Q: What chemical problem does this site on the Bacillota heme NO binding protein pose?

A: Its helices and loops mix greasy and aromatic side chains with acids and bases. A binder has to cover the nonpolar patches without stranding charged groups away from water or a partner. The structures and binding outcomes here are all computed, not measured in a laboratory.

Q: The target's sequence is: MGDNTYLHKDFHVSMDIALAYIDRRYKKEGVTEYLNRFADSYHKDLINKISQEGLSPFKAYLENIFKAEECSDALSIIESKDTLHVKISKGFYVYTIIGYSQLVLEKVYGTIIQKAGYRFELLNFDNQTGAAEFKVYR

The starting nanobody is: QVQLVESGGGLVQPGGSLRLSCVDSRSLLSLYVPNWYRQAPGKERELVAALIVGDITKYADSVKGRFTISRDNAKNTVYLQMRDLKPEDTAVYYCNLHRLGGIRPDPWGQGTQVTVSS

How are residues identified?

A: Numbering runs sequentially along each chain, not by an antibody scheme. Target residues are labelled as such; all others are the binder's. Each design is built on and compared with the working design, the best so far.

Q: Suppose G54F and G102S are introduced. What happens to binding?

A: Predicted binding decreases. G54 in CDR2 only grazes target Y21, and the new ring finds no steady partner. S102 in CDR3 keeps glycine's backbone hydrogen bond to target Y93. The contacts leave the decline unexplained.

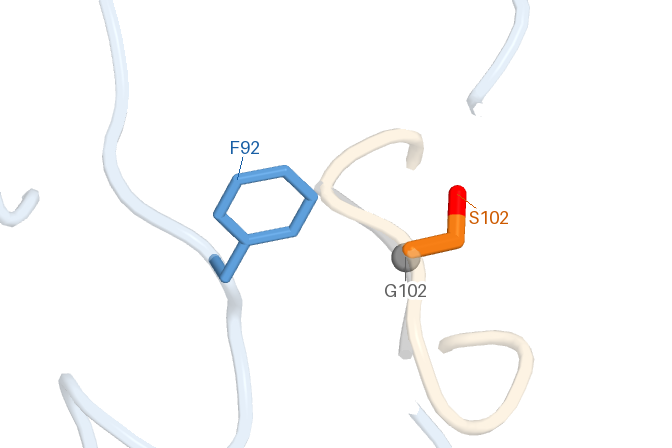
G102S beside target F92, with old side chains gray, new ones orange and target residues blue. Dashes in these pictures mark polar contacts in a single prediction; the text follows the consensus of the predictions, so the two can differ.

Q: Would D55S with G101D likely compromise the binder's hold?

A: Yes, severely, the prediction says, and no reliable pose emerges. Serine cannot replace D55's salt bridge to target R24. In CDR3, G101's backbone bonds to target D16, so an aspartate there may set acid against acid.

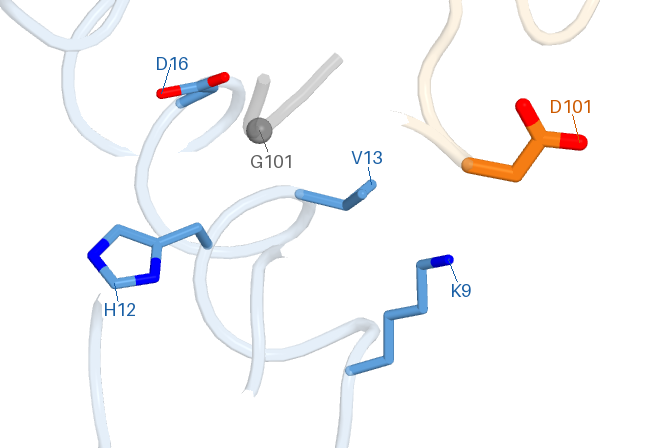
G101D laid onto the earlier pose, near target K9, H12, V13 and D16.

Q: With I103D and R104Y, is binding tightened or loosened?

A: Greatly loosened in the model, which cannot settle on a placement. I103 nestles among target F66, C71 and K90 to F92, where burying a charge is probably costly. Tyrosine also lacks the charge for R104's salt bridge to target D73.

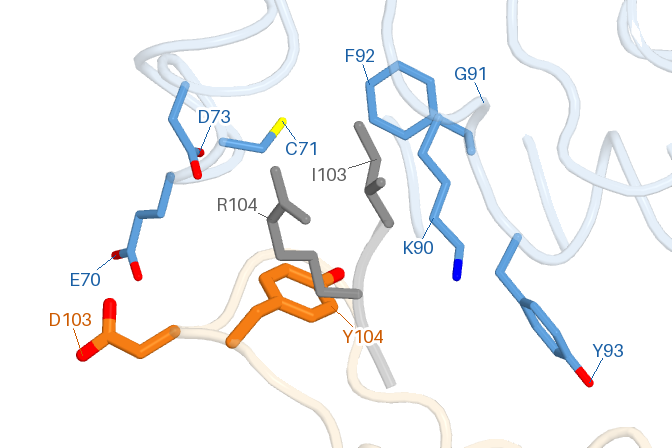
I103D and R104Y laid onto the earlier pose, near target C71, D73 and F92.

Q: Claim: the L100N, I103F variant and the working design bind about equally. True or false?

A: False; the variant is predicted to bind worse. N100 keeps leucine's contact with target V13 and adds a hydrogen bond to target D16. But F103 leaves target F66, G91 and F92, touching target A74 instead, and I52 loses target V94. The new polar contacts, including an R104 salt bridge to target E70, apparently don't compensate.

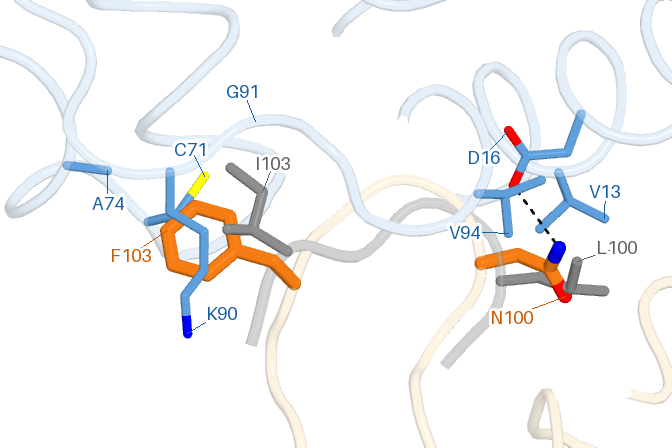
I103F and L100N with target V13, D16, C71, A74 and K90.

Q: What happens to binding with A50P and D55E?

A: It falls sharply in the prediction. In CDR2, P50 rests on target I97, which alanine hardly reaches. However, the longer E55 loses the salt bridge to target R24, and framework Y37 loses its hydrogen bond to target Y93. Keeping a charge does not guarantee keeping its partner.

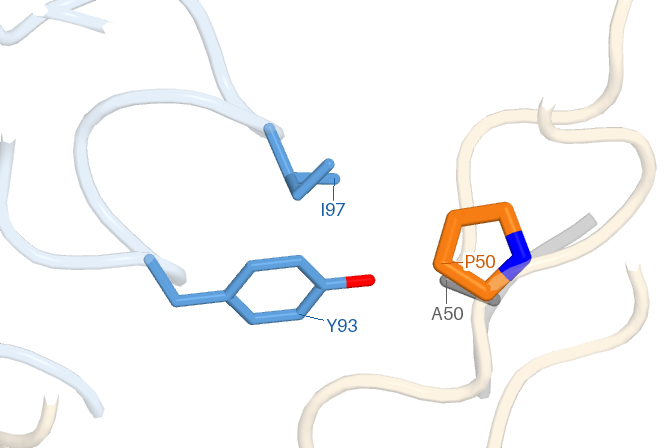
A50P beside target Y93 and I97.

Q: Would L100G with I103G likely weaken the hold?

A: Yes, drastically, by the computation, with no dependable pose. Glycines remove the side chains covering target V13 and the pocket around target F92, and may also make CDR3 floppier.

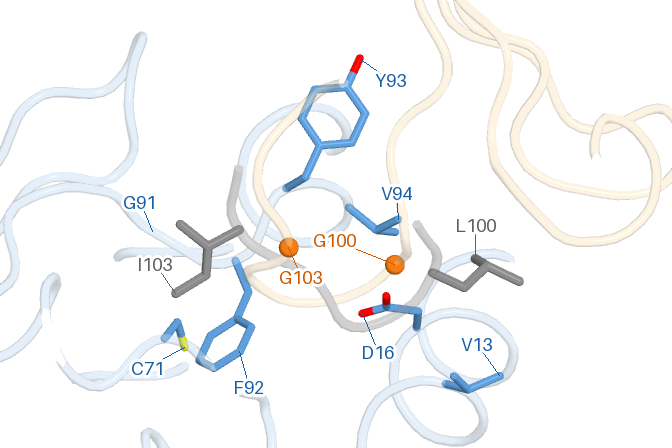
I103G and L100G laid onto the earlier pose, near target V13, C71 and F92.

Q: Do V53L and I103T tighten or loosen binding?

A: They loosen predicted binding greatly, leaving the pose uncertain. Leucine reshapes a CDR2 side chain that lies against target I17 and Y21. Threonine keeps isoleucine's branching but is smaller and more polar, plausibly a poor match for target F66 and F92.

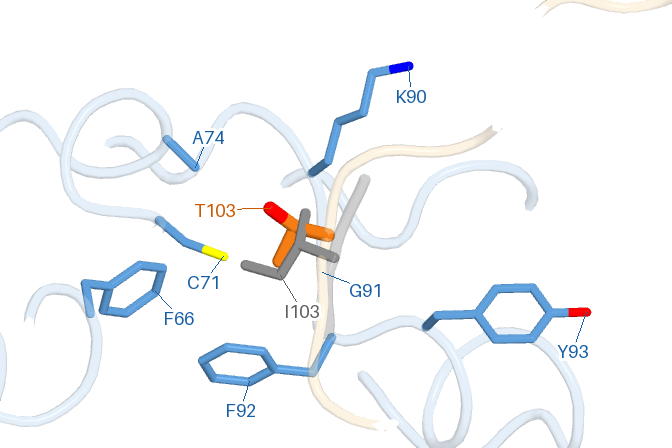
I103T with target F66, C71, K90 and F92.

Q: Claim: G54D with D106G leaves binding about the same. True or false?

A: False; the variant is predicted to bind better and becomes the working design. Where glycine only brushes target Y21, D54 forms a hydrogen bond, as suits a carboxylate near a tyrosine hydroxyl. Position 106 has no steady contact either way. The new bond is a plausible cause, though the changes are not separated.

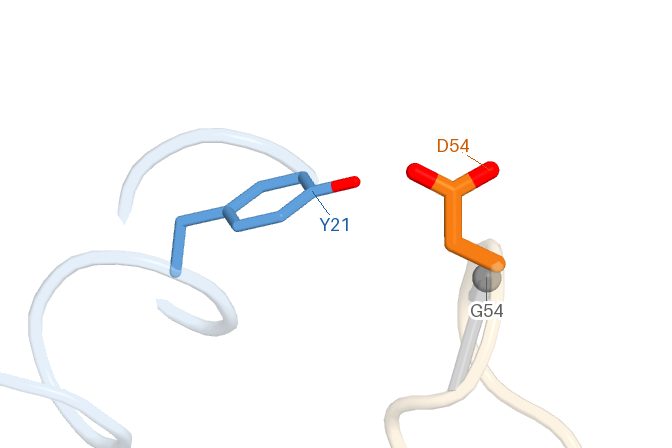
G54D beside target Y21.

Q: Suppose N35F and G101L go in. What happens to binding?

A: Computed binding drops steeply, and no trustworthy pose remains. N35 in CDR1 both touches and hydrogen-bonds to target Y93, and a phenylalanine side chain cannot supply that bond. Leucine may also disturb the backbone shape that lets G101 reach target D16.

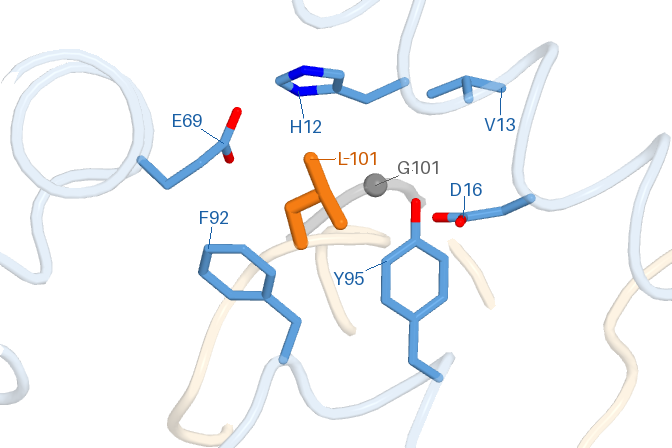
G101L with target H12, D16, E69 and F92.

Q: Would H98Y with G101Y likely compromise the hold?

A: Yes, the modelled hold weakens. Y98 lies against target Y93 as histidine does. Y101 keeps the backbone bond to target D16, spreads over target H12, E69 and F92, and hydrogen-bonds to target Y95. Yet I103 loses target F66, E69 and K90, so the added contacts may come at a neighbour's expense.

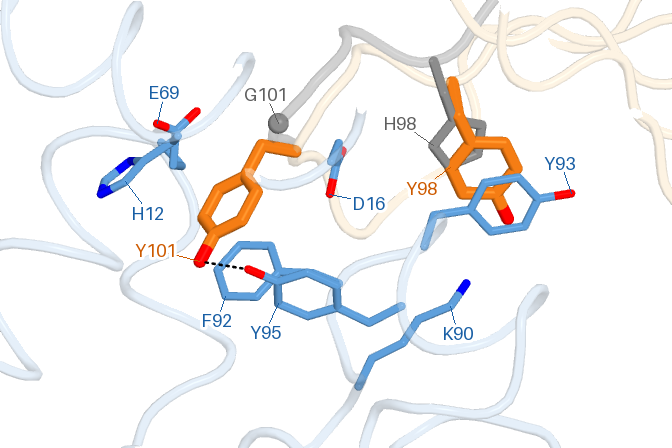
G101Y and H98Y with target H12, D16, Y93 and Y95.

Q: With I52T and L100F, is binding tightened or loosened?

A: Much loosened, by the look of the prediction. T52 touches target I98 in place of isoleucine's partners, target V94 and I97. F100 keeps target I17 but loses target V13. CDR2 seems to shift: V53 and D54 lose their contacts with target Y21, and D54 takes over the target R24 salt bridge from D55.

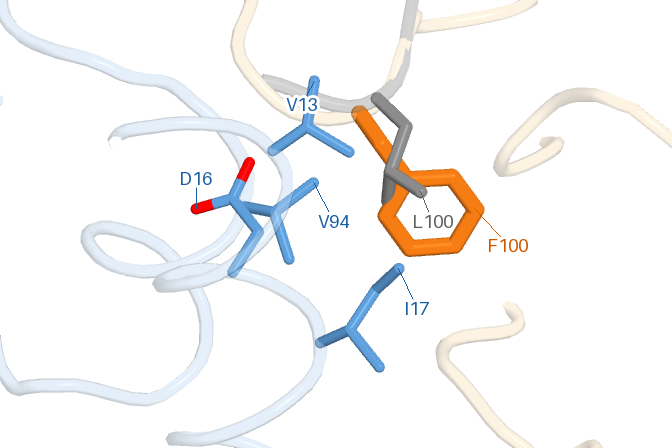
L100F with target V13, D16, I17 and V94.

Q: Claim: the N35M, L100I variant binds about as well as the working design. True or false?

A: False; its predicted binding is worse. I100 retains leucine's contacts with target V13 and I17. M35 touches target Y93 and I97 but gives up asparagine's hydrogen bond to the tyrosine, while I52 trades target V94 for target I98. Extra greasy contact may not repay the lost bond.

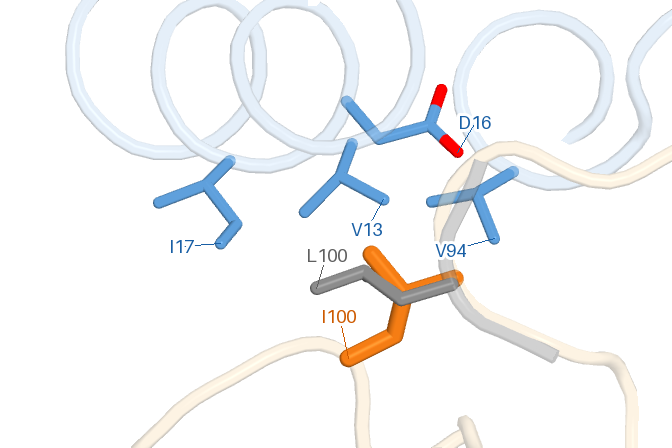
L100I with target V13, D16, I17 and V94.

Q: What happens to binding with L31G and P34K?

A: Predicted binding increases, and this becomes the working design. Neither CDR1 position steadily touches the target, before or after. V33 gains contact with target Y93 and P105 with target K90, while V53 loses target Y21 and L100 loses target V13. The effect may be indirect, through loop shape; the contacts don't settle it.

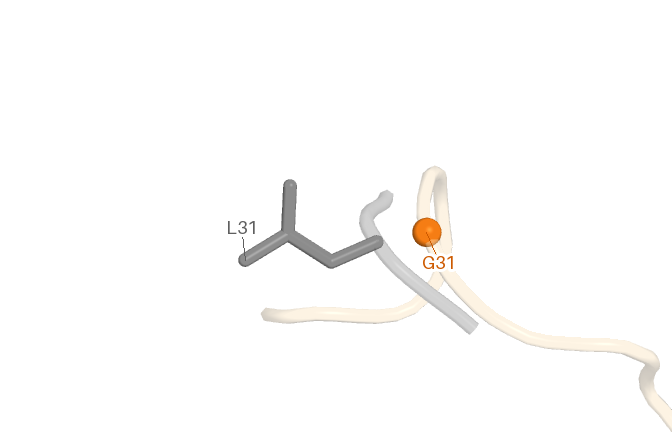
L31G, with no target residue close enough to draw.

Q: Would G101N with R104H likely weaken the hold?

A: Yes, greatly, according to the model. N101 touches target H12 and V13 and hydrogen-bonds to target E69, but the backbone bond to target D16 goes. The shorter, mostly neutral H104 reduces the target D73 salt bridge to a hydrogen bond and loses arginine's contacts with target E70 and C71.

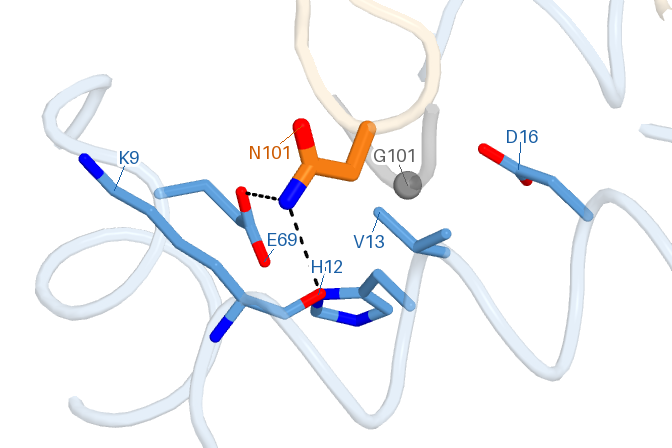
G101N with target H12, V13, D16 and E69.

Q: Do V33F and H98W tighten or loosen binding?

A: Predicted binding is far looser, with no convincing pose. V33 and H98 both sit against target Y93, so enlarging them together may crowd that ring.

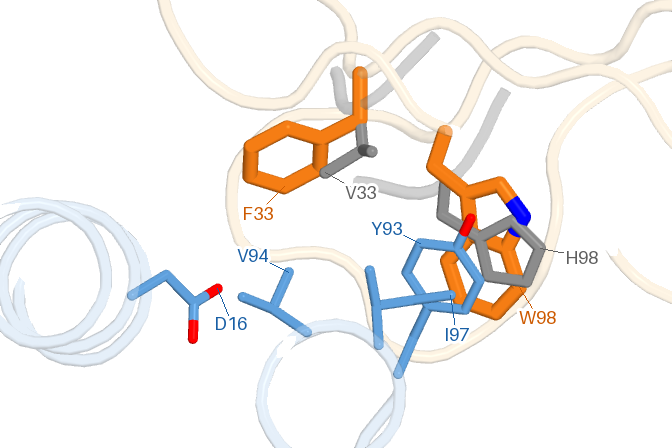
V33F and H98W with target D16, Y93, V94 and I97.

Q: Claim: H98W with I103T leaves binding about equal. True or false?

A: False; it is computed to be far worse. W98 still meets target Y93, but T103 retains only target C71 and F92 from isoleucine's pocket. R104 loses target E70 and C71, and P105 loses target K90, suggesting that this stretch of CDR3 sits less snugly.

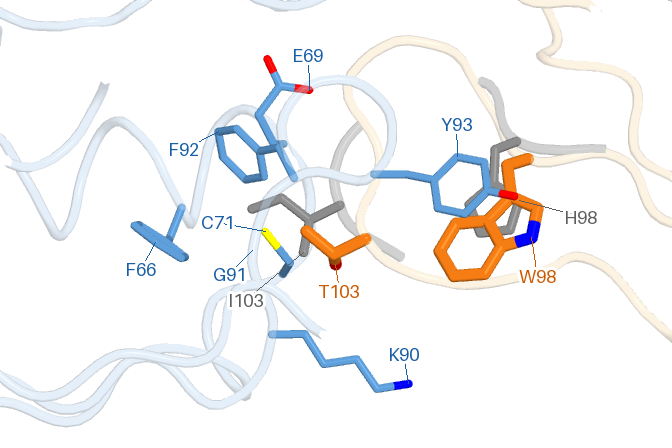
I103T and H98W with target F66, C71, F92 and Y93.

Q: Suppose G102S and I103F are combined. What happens to binding?

A: It decreases in the prediction. S102 keeps the backbone bond to target Y93, and here F103 retains all of isoleucine's partners. However, P105 loses target K90, and R104 comes near that same lysine, where like charges may repel.

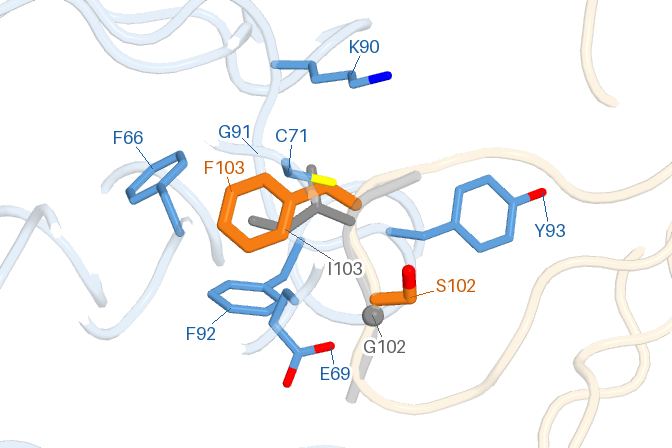
I103F and G102S with target F66, K90, F92 and Y93.

Q: Would K58R with G101L likely compromise the hold?

A: Yes, a large loss is predicted, with no secure pose. K58 in CDR2 scarcely reaches target I97, and arginine preserves its charge. Suspicion falls on leucine replacing the glycine that bonds to target D16, though neither change appears alone.

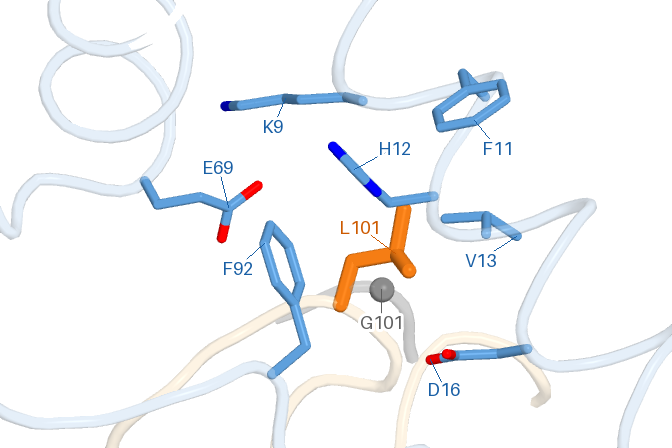
G101L laid onto the earlier pose, near target H12, V13, D16 and E69.

Q: Which design is best overall?

A: The one carrying L31G, P34K, G54D and D106G. It is predicted to bind far better than the start, with a confidently modelled interface.

Its sequence is: QVQLVESGGGLVQPGGSLRLSCVDSRSLLSGYVKNWYRQAPGKERELVAALIVDDITKYADSVKGRFTISRDNAKNTVYLQMRDLKPEDTAVYYCNLHRLGGIRPGPWGQGTQVTVSS

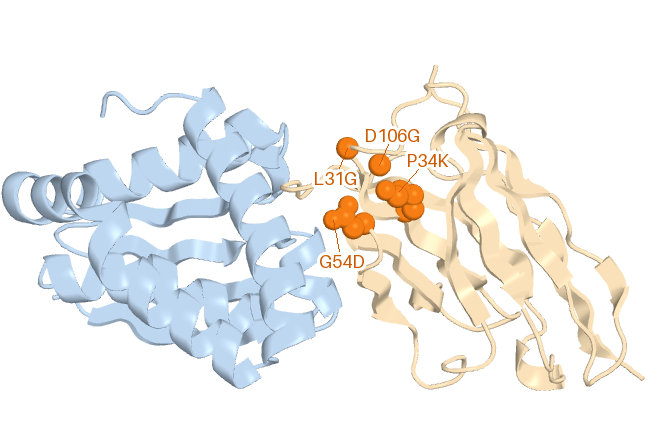
The whole final complex, target pale blue and binder pale orange, with side chains that differ from the start as orange spheres.

Q: What does this target want from a binder?

A: The predictions favor surrounding target Y93 with packing from V33 and H98, hydrogen bonds from N35 and Y37, and the backbone of G102. They favor aliphatic side chains on the greasy patches: I103 against target F66, C71 and F92, I52 against target V94 and I97, and I56 against target A20 and Y21. Polar partners complete the interface: D54 for target Y21, D55 for target R24, R99 for target E69, R104 for target D73, and G101's backbone for target D16.

Changes come in pairs, so individual blame is an inference. Still, the predictions argue against replacing the glycines at 101 and 102, making 103 smaller, polar or aromatic, enlarging the side chains around target Y93, or giving up established hydrogen bonds and salt bridges. The predicted gains come from changing positions with little or no target contact while leaving that core in place.